Side-chain replacements in a nanobody against a response regulator

The target is a response regulator transcription factor from the Terrabacteria group.

Target sequence: MKSADRIRVLIADDHELTRLGLQALIAGWSRFEVVGVAVNGKQAIELVRQLQPDVIVLDLQMPALDGLSAATPIKQFAPATRIIAYTSVADPQIEVMTQTAPIDLYCPKDISSQELIEAIETLGSLARSGQTQLIG

Starting nanobody, numbered sequentially along the chain: QLQLVESGGGLVQAGGSMRLSCAASGFFSNMLMGWHRQAPGKQRELVAKILGRAFYYDDSVKGRFTISRDNTKNTVYLQMNSLKVEDTAVYYCAAGYARYDEDSEYWGQGTQVTVSS

Predicted structure:
Amino acid sequence: MKSADRIRVLIADDHELTRLGLQALIAGWSRFEVVGVAVNGKQAIELVRQLQPDVIVLDLQMPALDGLSAATPIKQFAPATRIIAYTSVADPQIEVMTQTAPIDLYCPKDISSQELIEAIETLGSLARSGQTQLIG
Amino acid sequence: QLQLVESGGGLVQAGGSMRLSCAASGFFSNMLMGWHRQAPGKQRELVAKILGRAFYYDDSVKGRFTISRDNTKNTVYLQMNSLKVEDTAVYYCAAGYARYDEDSEYWGQGTQVTVSS
Repeated sequence: MKSADRIRVLIADDHELTRLGLQALIAGWSRFEVVGVAVNGKQAIELVRQLQPDVIVLDLQMPALDGLSAATPIKQFAPATRIIAYTSVADPQIEVMTQTAPIDLYCPKDISSQELIEAIETLGSLARSGQTQLIG
Repeated sequence: QLQLVESGGGLVQAGGSMRLSCAASGFFSNMLMGWHRQAPGKQRELVAKILGRAFYYDDSVKGRFTISRDNTKNTVYLQMNSLKVEDTAVYYCAAGYARYDEDSEYWGQGTQVTVSS
């Protein structure tokens, strides 16, 4: 697969082992490219503005402010970028019901590697094709 | 190939509850499943979607609607609570698979939900 056909992924998480694990997982698939890694929400916004990734895997619980607060500026600077919220709360469906943010999918951190890869593939393909919000 | 059939719609008073079902006549376990709705004179809009354990809800339904799936019955559900008149619409079940080498989208025929004041 040529690099122009690869799904461009940004990782944003303040925990080093999580960042390294996500990089290793995603890099194991030739159809993906990790184009950047952010350690806080401020950095995530800046890298999205610069790199315009297809998908960002965004930790909601980065300290100081945060992944959740970064979602709105990210969509403002990169409307086509799809946001996967990657969260470790015990019941993420209940947590999400009380929040407002422009997140495309919420993924629990205990999701299987295959389910996360499937989410990245699906949202990244929709971002690159410009497909309607009906599916993605 | 894949056929989707919605059921469970009807007339309900504001504040009430209703559960929609979407039965699939084929294999759908790796597909993004969702509910969309179209009110009269408006464009179809996404309500909720589910992919494995990943999910999404539109802000207008958060806290009121819950999407779920039962892969053993090939069925997706939309539990709608605290219904409002503005939820009145035809609700469509949808399934999609998007890959660089394969792209599929399937729609049900819709079920009417009418919320009266």

Every structure and outcome described here is computed rather than measured, with each effect judged at the interface of a predicted complex.

The first round makes the replacement Arg99→Pro in the binder's CDR3. Arg99 lies against target Glu121 and forms a hydrogen bond with target Thr122. Once the proline is introduced, the nanobody is predicted to become a far weaker binder. The variant has no reliable placement on the target. Proline lacks the reach and hydrogen-bonding groups of arginine and restricts the backbone, so it probably removes these contacts and may also distort the loop. The starting design remains the incumbent, the best design so far.

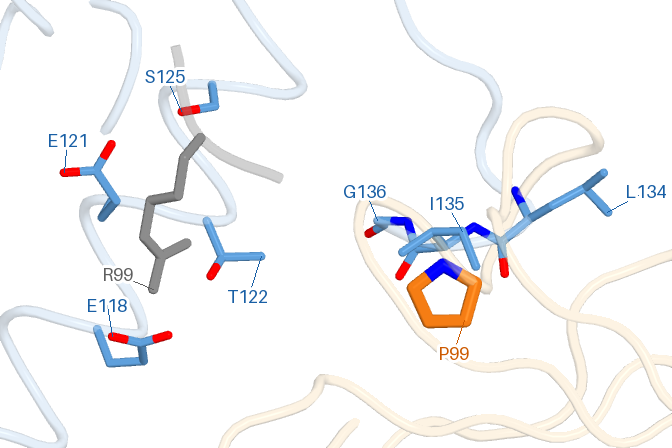
Arg99→Pro, laid onto the earlier design's pose, with the old side chain in gray, the new one in orange and target residues including Glu118, Glu121 and Thr122 in blue. Only one of the repeated predictions is pictured each time, with dashes for its possible hydrogen bonds; the discussion ignores those that don't recur across predictions.

The second round tries Tyr56→Asn in CDR2, where the tyrosine only grazes target Ile103, Asp104 and Leu105. With asparagine in place, predicted binding rises. Asn56 forms a hydrogen bond to the backbone of target Ile103 and rests against target Tyr106. A short amide seems to suit this stretch of target backbone better than a bulky ring. The variant becomes the incumbent.

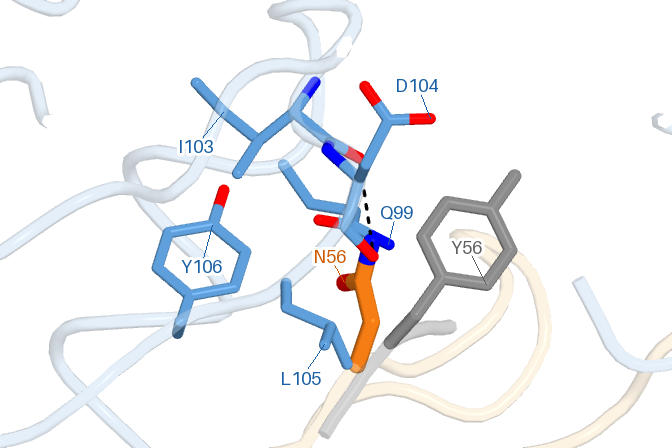
Tyr56→Asn beside target Ile103, Asp104, Leu105 and Tyr106.

Next comes Asp58→Gln, at a CDR2 position with no consistent target contact. In sum, the prediction is a neutral change. Glutamine finds no partner either, which probably explains why losing the negative charge matters so little. The incumbent keeps Asp58.

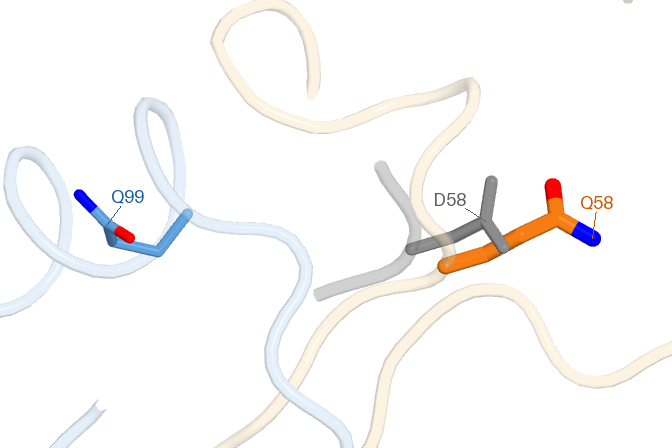
Asp58→Gln, shown with target Gln99.

The fourth round tests Leu32→Trp in CDR1, where the leucine touches target Ile135. Once tryptophan is introduced, the nanobody becomes a much weaker binder in the prediction. No dependable bound arrangement emerges, so the new contacts are unknown. One plausible reading is that the large indole ring does not fit a space that accommodates leucine. Leu32 stays.

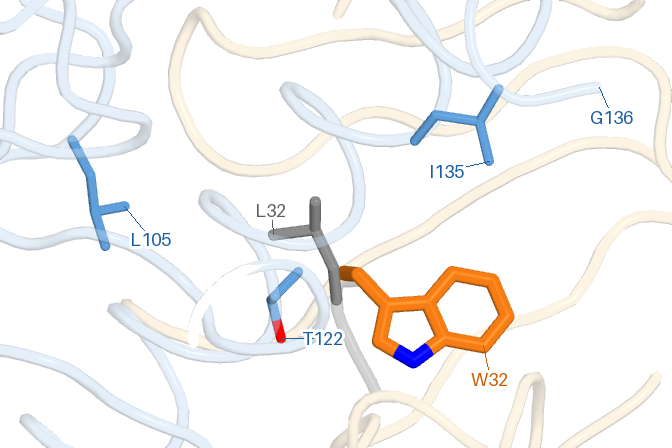
Leu32→Trp with target Leu105, Thr122, Ile135 and Gly136.

The fifth round makes Tyr57→Asn in CDR2. Tyr57 meets target Gln93 and Met97 in the starting design, but holds no stable contact in the incumbent. With asparagine in place, computed binding falls sharply. Asn57 has no stable contact either, so the contacts do not explain the loss. The ring may help support the shape of CDR2, and the incumbent retains it.

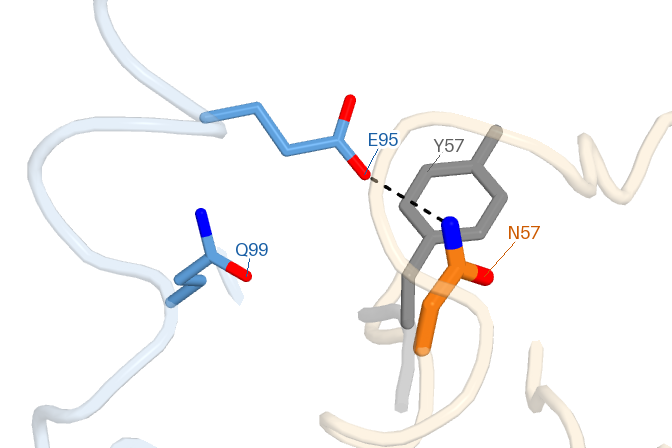
Tyr57→Asn, shown with target Glu95 and Gln99.

Glu105→Asp then shortens a CDR3 side chain that leans on target Leu134. The predicted result amounts to a neutral change. The binder's Asp105 touches the same leucine, suggesting that this contact does not depend on the exact reach of the acidic group. The replacement is not carried forward.

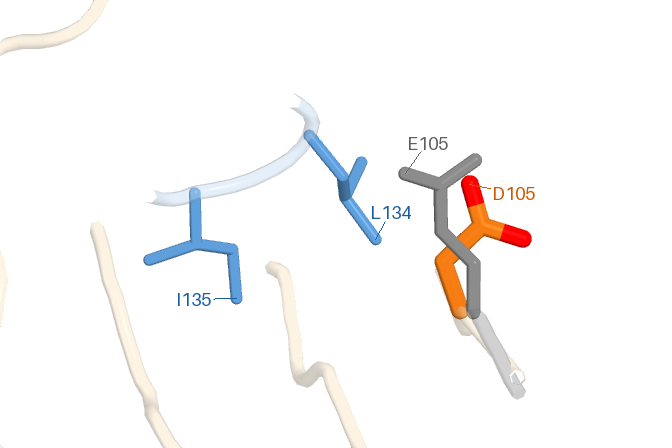
Glu105→Asp near target Leu134 and Ile135.

The seventh round tries Tyr57→Thr in CDR2, where the incumbent's tyrosine still lacks a regular partner on the target. Once threonine is introduced, the nanobody is expected to bind more weakly. Thr57 makes no lasting contact, and the binder's framework residue Lys62 loses its hydrogen bond to the backbone of target Gln99. Two small polar residues have now fared worse here, which suggests that removing the ring disturbs how neighbouring binder residues sit. Tyr57 is kept.

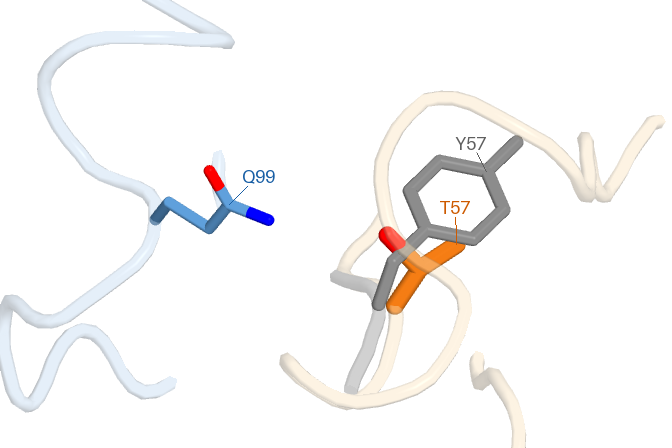
Tyr57→Thr, shown with target Gln99.

The eighth round makes Gly96→Thr in CDR3, where the glycine has no persistent contact with the target. The prediction comes out as an improvement. Thr96 settles against target Leu134. Its methyl group probably gives the leucine a nonpolar surface that glycine cannot offer, and its branched side chain may also steady the base of the loop. This variant, carrying Asn56 and Thr96, is the new incumbent.

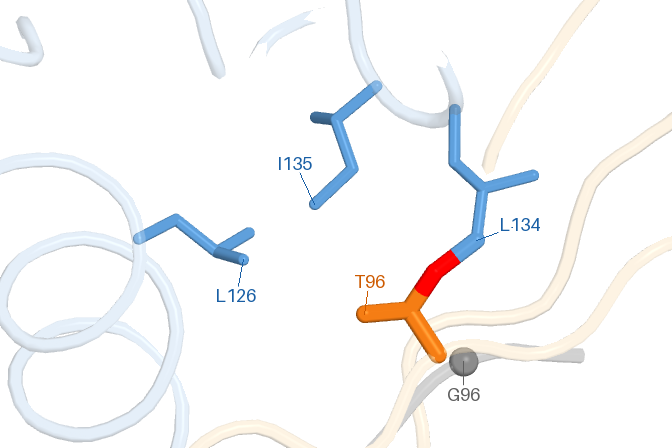
Gly96→Thr with target Leu126, Leu134 and Ile135.

Phe55→Trp follows in CDR2. The phenylalanine nestles among target Pro92, Gln93, Val96 and Tyr106, and its backbone forms a hydrogen bond with that of Tyr106. Once tryptophan is introduced, the modelled nanobody is neither a tighter nor a weaker binder. Trp55 keeps the backbone bond and the contacts with Pro92 and Tyr106, but trades Gln93 and Val96 for target Met97. Elsewhere, binder Arg53 gains contact with target Pro108, while binder Lys62 parts from Val96. The patch appears to accept either aromatic ring, with gains and losses roughly cancelling. Phe55 stays.

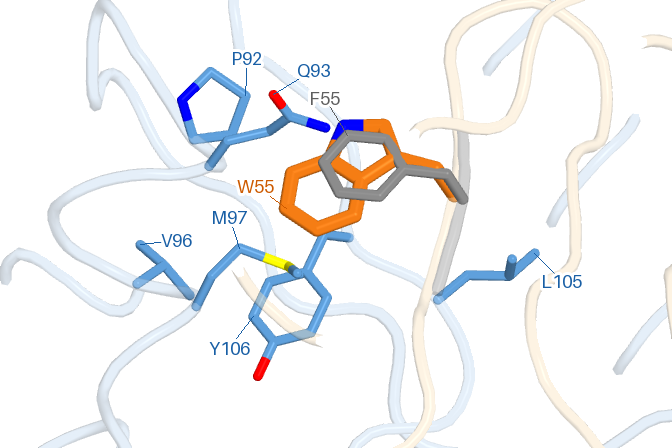
Phe55→Trp among target Pro92, Gln93, Val96, Met97 and Tyr106.

The tenth round tests Asn30→Asp in CDR1, where the asparagine rests against target Glu118. With aspartate in place, predicted binding stays level. Asp30 only brushes Glu118, as might be expected of two like charges, but the original contact apparently contributes little. The incumbent is unchanged.

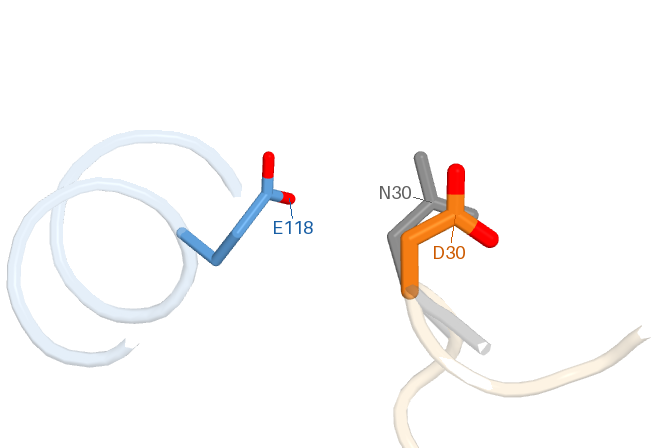
Asn30→Asp beside target Glu118.

The eleventh round makes Arg53→Tyr in CDR2. The arginine forms a salt bridge with target Asp110, donates a hydrogen bond to that residue's backbone and touches target Ile111. In sum, the prediction is a setback. Tyr53 still lies against Ile111 and reaches target Glu115, but the interactions with Asp110 are gone. On this acidic part of the target, a neutral ring seems a poor substitute for a positive charge. Arg53 is retained.

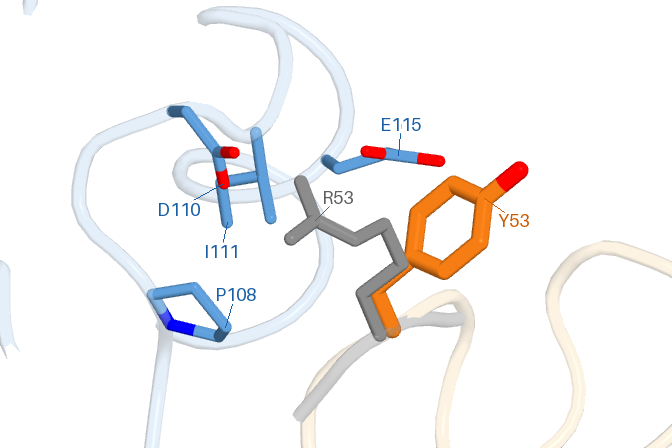
Arg53→Tyr with target Pro108, Asp110, Ile111 and Glu115.

Next is Asp103→Val in CDR3, where the aspartate makes only glancing contact with target Ser129 and Gln131. Once valine is introduced, the nanobody is predicted to become a tighter binder. Val103 sits against Leu126 on a target helix. The loop also engages more of that helix: binder Ala98 meets target Thr122, and binder Tyr100 gains a backbone hydrogen bond with target Glu121. A nonpolar side chain likely suits the leucine better than a carboxylate does and lets the loop lie closer. Val103 joins Asn56 and Thr96 in the incumbent.

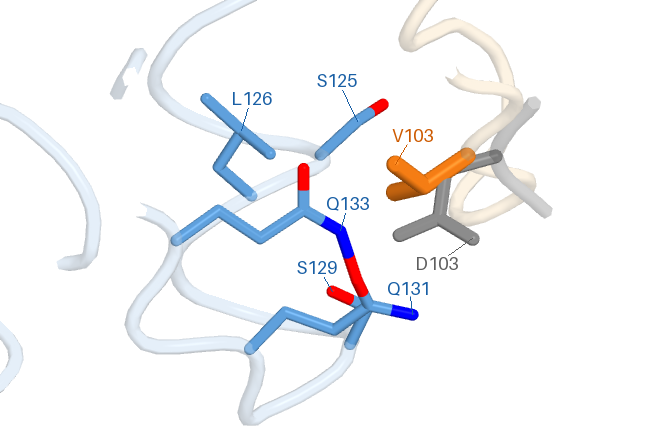
Asp103→Val with target Ser125, Leu126, Ser129 and Gln131.

The thirteenth round tries Ala54→Pro in CDR2, where the alanine fits against Leu105 and Cys107 of a target strand. With proline in place, computed binding falls steeply. The variant cannot be positioned on the target with confidence. Proline's ring may crowd the strand, or bend the binder's backbone just where the neighbouring Phe55 pairs with target Tyr106. The incumbent keeps Ala54.

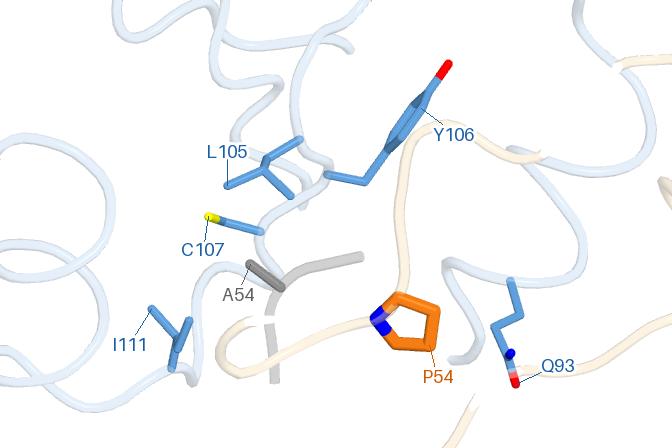
Ala54→Pro, laid onto the earlier design's pose, with target Leu105, Tyr106 and Cys107.

Tyr100→Glu follows in CDR3. The tyrosine lies against target Arg31 and makes backbone hydrogen bonds with target Glu121 and Ser125. Overall, the predicted change is neutral. Glu100 gives up the Arg31 contact but preserves the backbone bonds, and binder Lys62 picks up a contact with target Thr98. This position probably contributes mainly through its backbone, leaving some freedom in the side chain. Tyr100 remains.

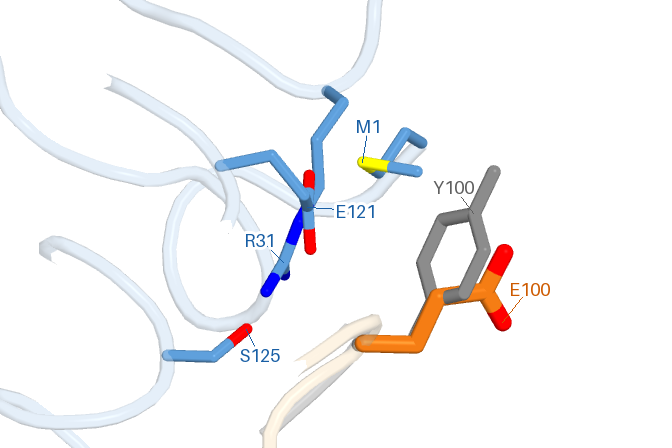
Tyr100→Glu with target Met1, Arg31, Glu121 and Ser125.

The fifteenth round makes Tyr57→Phe in CDR2. In the present incumbent, the tyrosine forms a hydrogen bond with target Gln93. Once phenylalanine is introduced, the nanobody is expected to bind neither more tightly nor more weakly. Phe57 leans on Gln93 without that bond. Binder Ile67 gains a backbone hydrogen bond with Gln93 and binder Arg53 touches target Pro108, while binder Leu51 loses contact with target Leu105. Set beside the losses with asparagine and threonine, this suggests that the aromatic ring matters more than its hydroxyl. The incumbent keeps Tyr57.

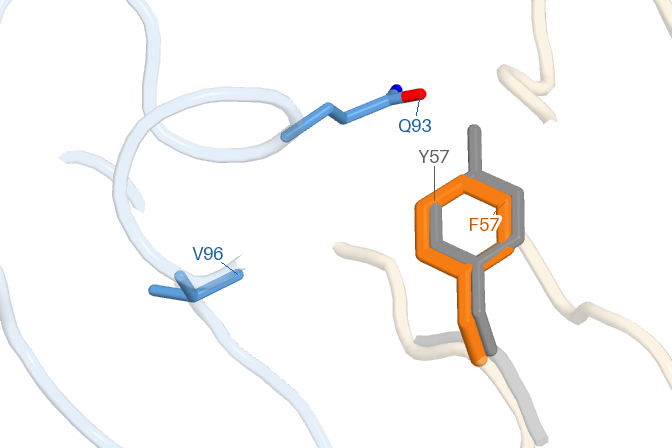
Tyr57→Phe near target Gln93 and Val96.

The sixteenth round tests Glu105→Thr in CDR3, where the glutamate now rests against target Gln133. With threonine in place, modelled binding stays level. Thr105 touches target Ile135 instead. Binder Lys49 meets target Gly136 and forms a hydrogen bond to its backbone, and binder Tyr57 reaches target Met97, with no clear net benefit. Since aspartate is also tolerated, neither length nor charge seems critical here. The replacement is not adopted.

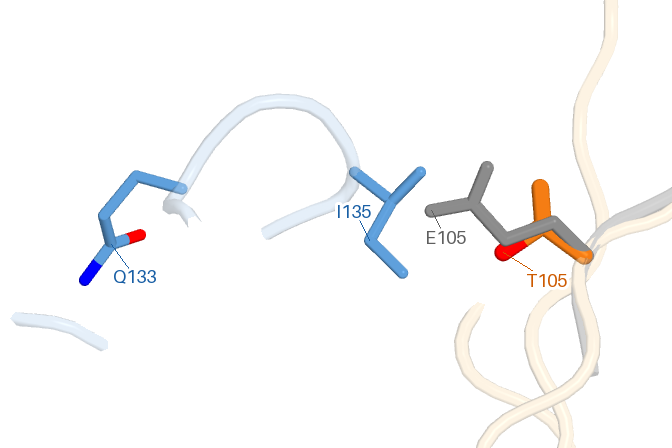
Glu105→Thr near target Gln133 and Ile135.

The best design overall carries Tyr56→Asn, Gly96→Thr and Asp103→Val. Its interface is modelled with confidence, and its predicted binding is far better than that of the starting nanobody.

Final sequence: QLQLVESGGGLVQAGGSMRLSCAASGFFSNMLMGWHRQAPGKQRELVAKILGRAFNYDDSVKGRFTISRDNTKNTVYLQMNSLKVEDTAVYYCAATYARYDEVSEYWGQGTQVTVSS

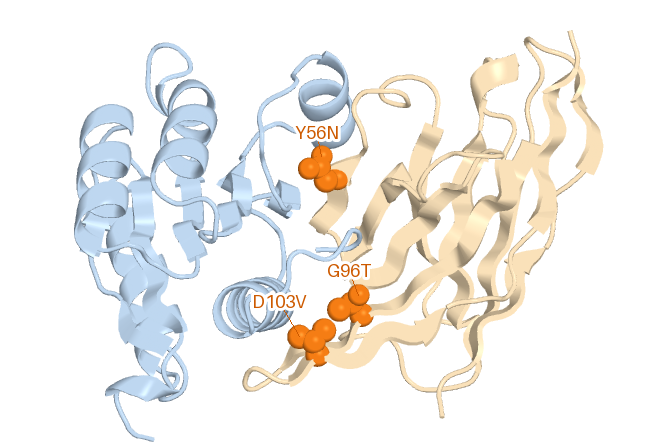
The whole final complex, with the target in pale blue, the binder in pale orange and the binder's Asn56, Thr96 and Val103 side chains as orange spheres.

The predictions favor a binder that engages this target chiefly through CDR2 and CDR3. CDR2 follows the target strand from Leu105 to Pro108 and its flanking loops. It does best with a positive residue at 53 for target Asp110, a small one at 54, an aromatic ring at 55 with its backbone paired to target Tyr106, and a short amide at 56 for the backbone of target Ile103. Binder position 57 also prefers an aromatic ring, although its direct contacts vary.

In CDR3, the predictions favor compact side chains with nonpolar surface, threonine at 96 and valine at 103, facing target Leu134 and Leu126 respectively. Polar contacts accompany them in the best design: binder Arg99 forms a salt bridge with target Glu118, binder Asp101 pairs with target Arg31 and Arg128, and position 100 makes backbone hydrogen bonds with the target helix. Binder positions 30, 58, 100 and 105 tolerate the replacements tried but gain nothing clear from them. The changes to avoid, on these predictions, are proline at 54 or 99, tryptophan at 32, a small polar residue at 57, and a neutral ring in place of the charge at 53.